Minibinder swaps against a Microbacterium DUF2017 family protein

The target was a DUF2017 family protein from Microbacterium.

Target sequence: MELAEGEADYLTELLEQYRELVVSAPHHDPAVARLSPDAYPDDAEASAEFRRLTSDEVSERRFADLDVVLDLLRSRPSTASPGTPVTLRLDPVGQSAWLRALAGLRLVLATRIGIDDENPEAPGDPRYDVYEWLGYRQEMLLRSLEA

Starting binder: MDIIFFIVRHLSKYMSLRSIVKLLKRMGASEKEVKAGIALYAKAQYLTEEEYEKAYEFFLKKYR

In silico complex, binder last:
């Protein structure tokens, strides 16, 4: 995966914020609700059982993925020349961690912006530009696995 | 028969939630099945196959 140095720094900042969201899990945050939805909003007992089936180990595994991704970004080799692209070499574990982390980050951002089937885009919103940029990086990573 | 079971589990890390929902609808998923996909999207990649199967079956049984 190849990133400009400024892109790598910005992506690190976004992923740190996402990791903090996963850890703190503030009540009433719509993004937290999206990451761990109430499957049955009118049936608290069913929602609790669904959450039990899908909750404790998911949080740990998500956190572990974010640690893998952030460690790769923070320990990346410094380039000798400013403006030289940063290249991250990913093994299969790192590739999967990156794909999952980008998917989750995009889900959080989509929730913040209000993107859904009825509002599929938000042109002119700077956060939508970030959302589309993350999608581009995810697509480039996916294509690099196919080559 | 359970195309939603496979799409969400296998494709969620490659696709946005919006793209998954579009795909599910194009493949003829019911409203209930789309809701199951939405409920599982964020977690499916972090579940073992057995955990995912149990959660998916629980979701569908409750709406039966």
């Amino acid at each position: 995966m190849e990133l400009a140095e400024g892109e790598a720094d910005y992506l690190t900042e976004l992923l740190e914020q996402y990791r903090e969201l996963v850890v703190s899990a503030p009540h009433h945050d719509p993004a937290v609700a999206r990451l761990s939805p109430d499957a049955y909003p009118d049936d608290a007992e069913a929602s609790a059982e669904f959450r039990r089936l899908t909750s404790d180990e998911v949080s740990e595994r998500r956190f572990a993925d974010l640690d893998v991704v952030l460690d790769l970004l923070r320990s990346r080799p410094s380039t000798a020349s400013p403006g030289t692209p940063v290249t991250l070499r990913l093994d299969p574990v790192g590739q999967s961690a990156w794909l999952r982390a980008l998917a989750g980050l995009r889900l959080v951002l989509a929730t913040r912006i209000g993107i859904d089937d009825e509002n599929p885009e938000a042109p002119g919103d700077p956060r939508y530009d970030v959302y589309e940029w993350l999608g581009y990086r995810q697509e480039m990573l996916l294509r690099s696995l196919e080559a | 028969m359970d195309i939603i079971f496979f799409i969400v589990r296998h494709l969620s890390k490659y696709m946005s939630l919006r793209s998954i929902v579009k795909l599910l609808k194009r493949m003829g998923a019911s409203e209930k099945e789309v809701k199951a996909g939405i409920a599982l999207y964020a977690k499916a990649q972090y579940l073992t196959e057995e955990e995912y199967e149990k959660a998916y079956e629980f979701f569908l049984k409750k709406y039966r």

All structures and binding effects described here came from computation, not from measurement.

Round 1 made the swap p.Lys54Met in helix 4 of the starting binder, the first template, which had no reliable placement on the target and so no assignable contacts. Predicted binding was reduced. The variant could not be placed either, leaving the loss unexplained.

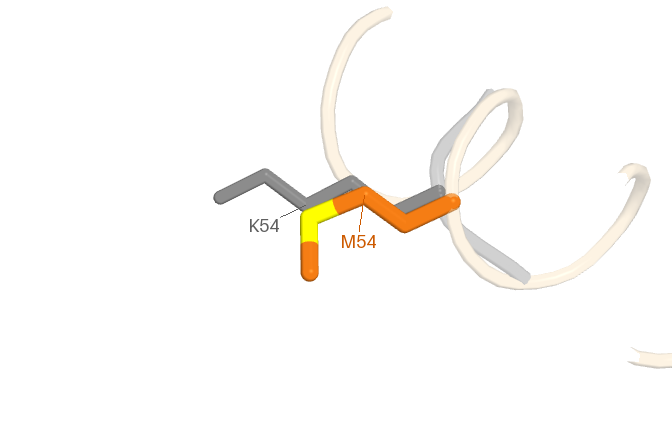
The p.Lys54Met overlay, with the old side chain gray and the new one orange; target residues, blue in other close-ups, are too distant to appear. Here and below, any dashes link polar atoms that lie close in one sampled model; the text follows the consensus of the predictions, so the two can differ.

Round 2 tried p.Lys13Leu in helix 1, where the lysine had no known partner. Computed binding went down. The binding mode remained uncertain and offered no reason.

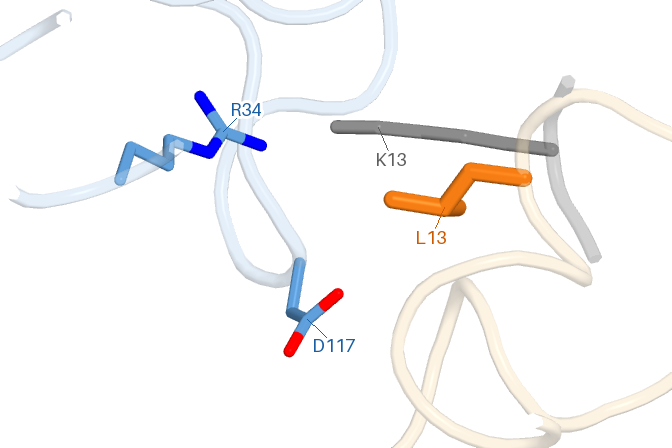
The p.Lys13Leu overlay, with target Arg34 and Asp117.

Round 3 combined p.Tyr14Leu + p.Lys43Gln + p.Gln45Tyr + p.Thr48Gln, across helix 1, helix 3 and the following loop, again without known contacts. By the model, this variant was less likely to bind. No dependable complex emerged, and no single swap could be blamed.

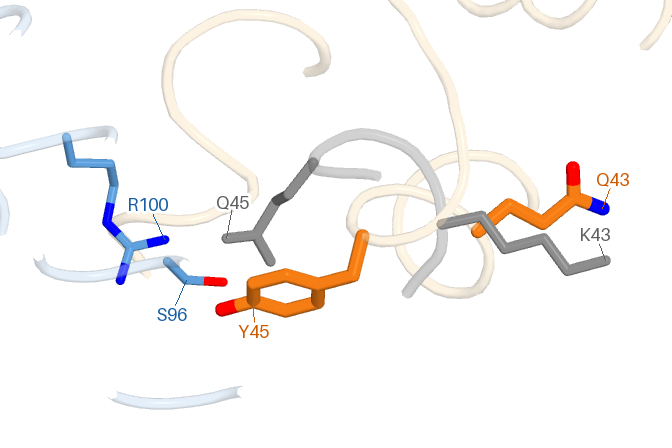
The p.Lys43Gln and p.Gln45Tyr overlay, with target Ser96 and Arg100.

Round 4 applied p.Arg18Gln + p.Ala36Val + p.Lys43Arg + p.Gln45Asn to helix 2, helix 3 and the following loop of the same unplaced template. Predicted binding improved, and this design became the template. It had a defined interface: binder Gln18 hydrogen-bonded to target Tyr131 and lay against Ile115 and Asp116, binder Val36 met target Tyr40, and binder Asn45 met target Arg100. Binder Arg43 hydrogen-bonded to target Ser36 and Thr54 and touched Phe50 and Val58, despite the nearby positive charge of target Arg51. These polar and nonpolar contacts probably helped settle the binder, but the credit could not be divided among the swaps.

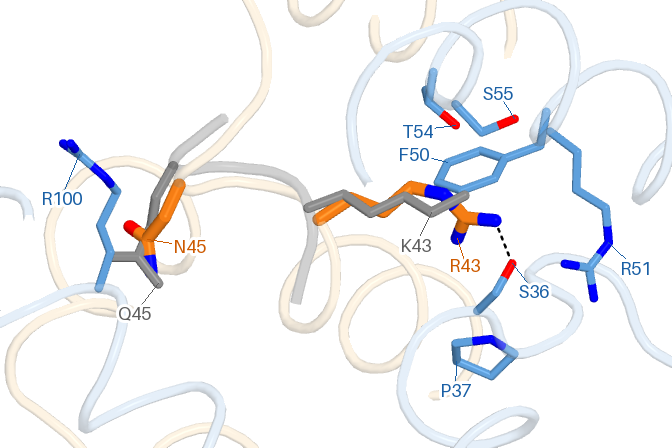
The p.Lys43Arg and p.Gln45Asn swaps, with target residues including Ser36, Phe50, Thr54 and Arg100.

Round 5 introduced p.Leu17Glu in helix 2, where the leucine rested on target Leu107. The result was a predicted gain, and the swap was kept. Glu17 still touched Leu107 and added a salt bridge to target Arg34, the likely source of the benefit. Elsewhere, binder Gln18 traded target Asp116 for Pro120, binder Ala55 reached target Phe50, and binder Arg43 exchanged its contacts with target Thr54 for a hydrogen bond to the Pro37 backbone.

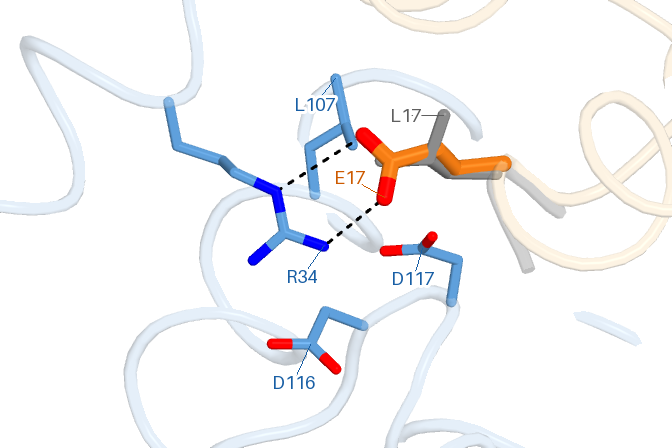
The p.Leu17Glu swap, with target Arg34, Leu107, Asp116 and Asp117.

Round 6 returned to p.Lys13Leu, with the lysine now lying against target Leu99 and close to Arg100. Computed binding went up, and the variant became the template. Leu13 kept the Leu99 contact and its backbone hydrogen-bonded to target Gln138, while binder Tyr46 stopped packing against target Asp65. Leucine probably suited its nonpolar neighbor while removing repulsion from Arg100. The same swap had given a predicted loss in round 2, suggesting that its value depended on the surrounding interface.

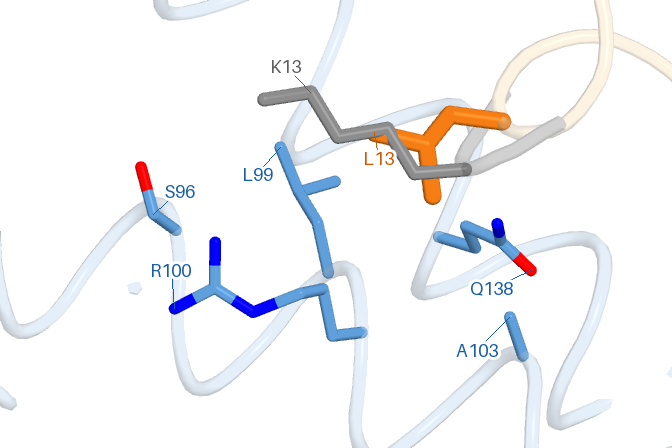
The p.Lys13Leu swap, with target residues including Leu99, Arg100 and Gln138.

Round 7 tested p.Glu51Pro early in helix 4, replacing a glutamate salt-bridged to target Arg61. Predicted binding was sharply reduced. The binder no longer had a reliable placement. Proline cannot pair with arginine's charge and lacks a backbone amide hydrogen, so the lost bridge, a disturbed helix or both may have been responsible.

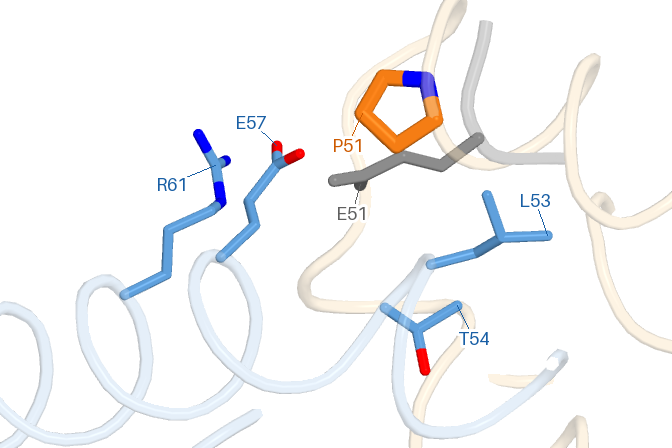
The p.Glu51Pro swap, with target Leu53, Thr54, Glu57 and Arg61.

Round 8 repeated p.Lys54Met, this time with the lysine leaning on target Leu53. A large predicted loss followed, and the docking became uncertain. Methionine should also be able to sit against leucine, so that contact did not explain the result.

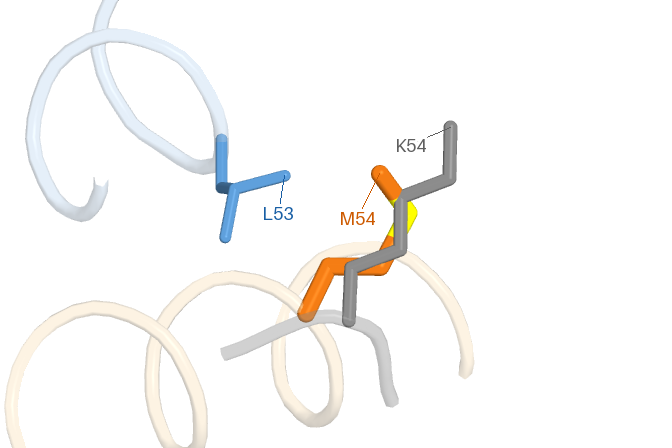
The p.Lys54Met variant superimposed on the template, with target Leu53.

Round 9 made p.Leu47Tyr in the loop before helix 4, where the leucine touched target Thr54. The model rated the variant much less likely to bind and could not position it with confidence. The larger, rigid ring may not have fitted the space leucine occupied.

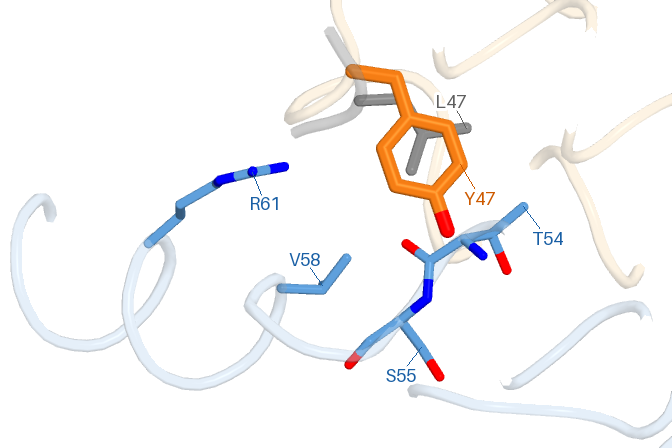
The p.Leu47Tyr variant superimposed on the template, with target Thr54, Ser55, Val58 and Arg61.

Round 10 tried p.Glu17Lys, at the glutamate that paired with target Arg34 and touched Leu107. Computed binding went down steeply, and no trustworthy arrangement remained. Reversing the charge presumably turned attraction to Arg34 into repulsion.

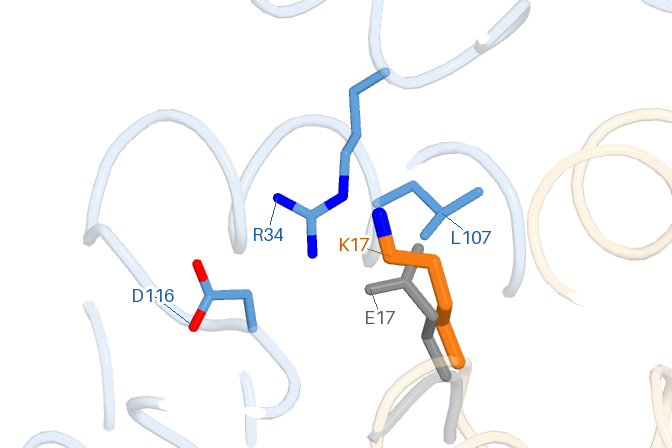
The p.Glu17Lys variant superimposed on the template, with target Arg34, Leu107 and Asp116.

Round 11 introduced p.Arg43Lys in helix 3. In this template the arginine hydrogen-bonded to target Ser36, Thr54 and the Pro37 backbone, and lay against Phe50 near Arg51. Predicted binding was greatly reduced, and the complex became poorly defined. Since lysine kept the charge, the important feature was probably arginine's flat guanidinium group, which can donate hydrogen bonds in several directions.

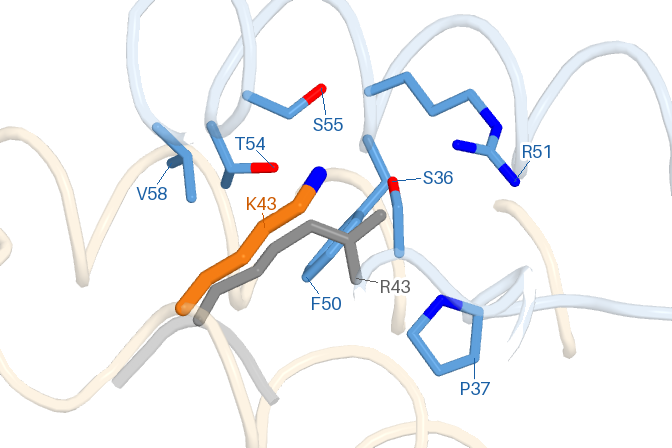
The p.Arg43Lys variant superimposed on the template, with target residues including Ser36, Pro37, Phe50 and Thr54.

Round 12 combined p.Tyr14Val + p.Ile38Val + p.Glu51Met + p.Lys54Glu, whose old residues contacted target Leu142, Pro37, Arg61 and Leu53, respectively. The predicted loss was large, with no credible placement. Smaller side chains at binder positions 14 and 38, or the altered charges at 51 and 54, could each have contributed.

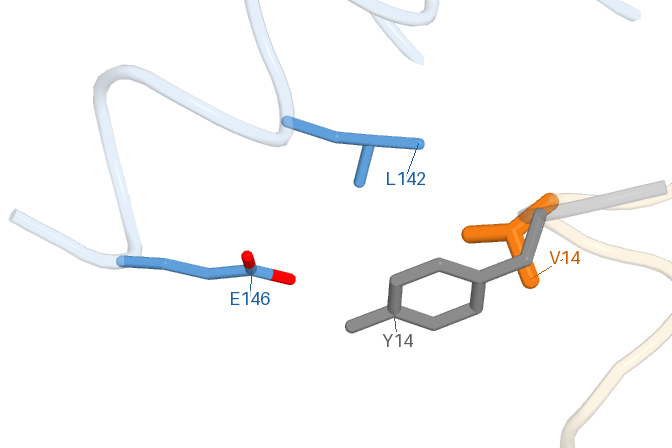
The p.Tyr14Val site superimposed on the template, with target Leu142 and Glu146.

Round 13 tested p.Lys62Tyr near the end of helix 4, where the lysine touched target Tyr40, Asp43 and Ala46 and formed a salt bridge with Asp43. Predicted binding was essentially unchanged, and the template kept its lysine. Tyrosine touched the same residues and hydrogen-bonded to Asp43, which apparently made up for the bridge.

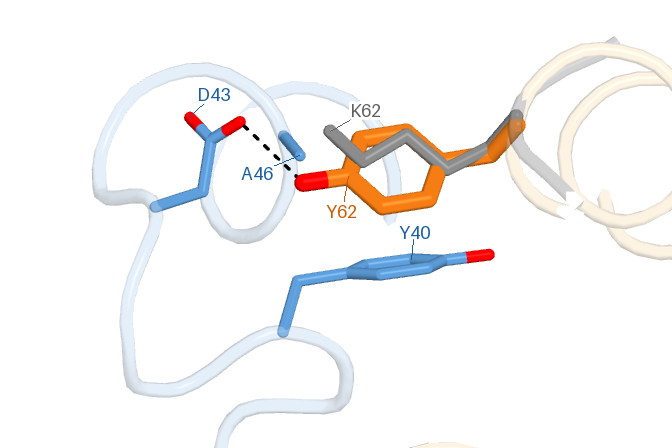
The p.Lys62Tyr swap, with target Tyr40, Asp43 and Ala46.

Round 14 made p.Ala39Ile in helix 3, where the alanine nestled against the target's Pro37, Ala39 and Phe50. By the model, the variant was far less likely to bind. Its position on the target was unresolved, possibly because a branched side chain could not fit where a methyl group had.

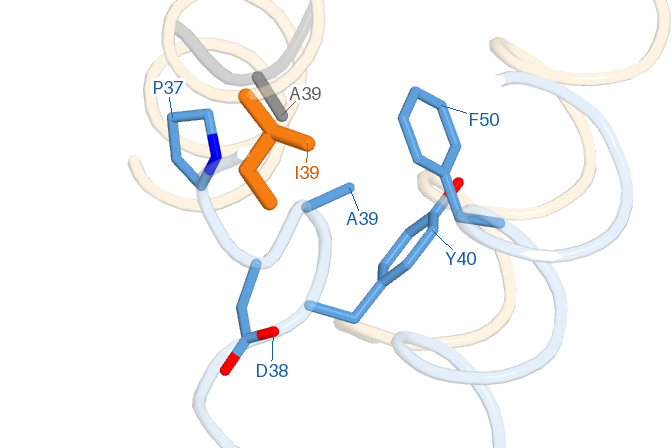
The p.Ala39Ile variant superimposed on the template, with target Pro37 through Tyr40 and Phe50.

Round 15 applied p.Tyr14Glu + p.Ala42Thr + p.Glu51Gln + p.Tyr63Glu. Binder Tyr14 had touched target Leu142, Ala42 target Leu35, Pro37 and Arg62, Glu51 target Arg61, and Tyr63 target Tyr40. Computed binding went far down. Binder Glu14 sat near the like charge of target Glu146, and binder Glu63 had no lasting partner. Binder Gln51 replaced the salt bridge with hydrogen bonds to target Arg61 and the Asp56 backbone. Binder Thr42 added contact with target Leu107 and a hydrogen bond to the Leu35 backbone, while binder Gln18 lost its bond to the backbone of target Pro120. Lost aromatic packing and poorer charge pairing probably outweighed the additions, though no swap was isolated.

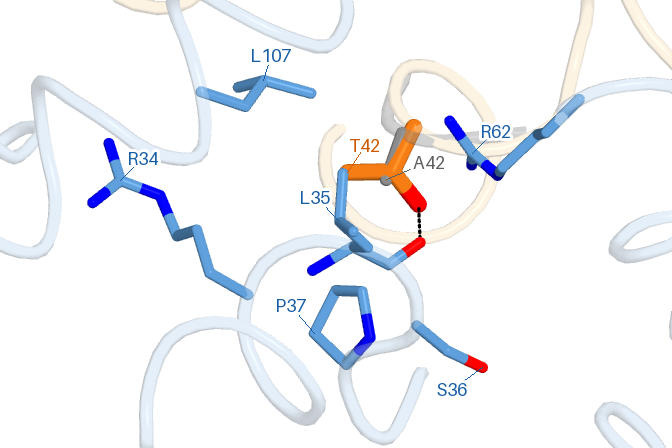
The p.Ala42Thr swap, with target residues including Leu35, Pro37, Arg62 and Leu107.

Round 16 tried p.Glu17Arg, replacing the glutamate beside target Arg34 and Leu107. Predicted binding was strongly reduced, and the binder could not be reliably docked. Charge best explained the series at this position: facing Arg34, negative glutamate was favored over neutral leucine, and both positive residues fared badly.

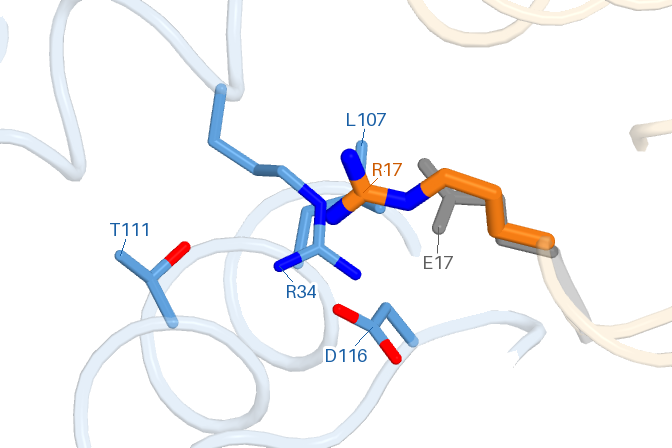
The p.Glu17Arg variant superimposed on the template, with target Arg34, Leu107, Thr111 and Asp116.

The best design overall was the template from round 6, carrying p.Lys13Leu + p.Leu17Glu + p.Arg18Gln + p.Ala36Val + p.Lys43Arg + p.Gln45Asn. By the model, it was far more likely to bind than the start, and its interface was predicted with confidence.

Final binder: MDIIFFIVRHLSLYMSEQSIVKLLKRMGASEKEVKVGIALYARANYLTEEEYEKAYEFFLKKYR

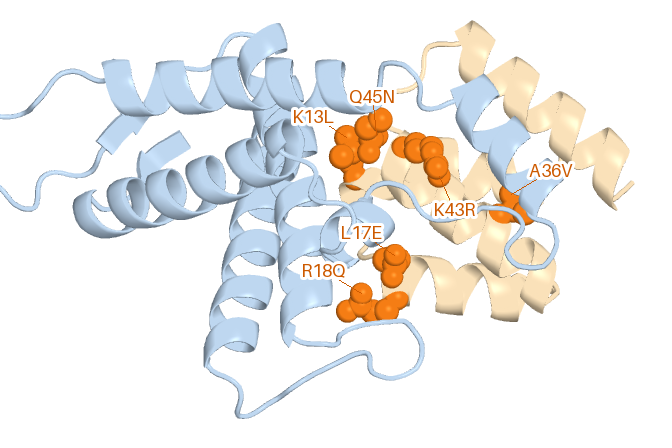
The whole final complex, with the target pale blue, the binder pale orange and side chains that differ from the start as orange spheres.

The predictions favored acidic side chains at binder positions 17 and 51, facing target Arg34 and Arg61, and leucine over lysine at 13, beside target Leu99 and Arg100. Against the target's Ser36 to Tyr40 loop and Phe50, they favored arginine at binder position 43 and a small alanine at 39. Binder Leu47 and Lys54 were best left in place, while position 62 accepted lysine or tyrosine. Binder Tyr14, Tyr46, Phe58 and Tyr63 supplied aromatic contacts, though none was changed alone. The binder changes to avoid, by these predictions, were positive charge at 17, lysine at 13 or 43, extra bulk at 39 or 47, proline at 51 and methionine at 54.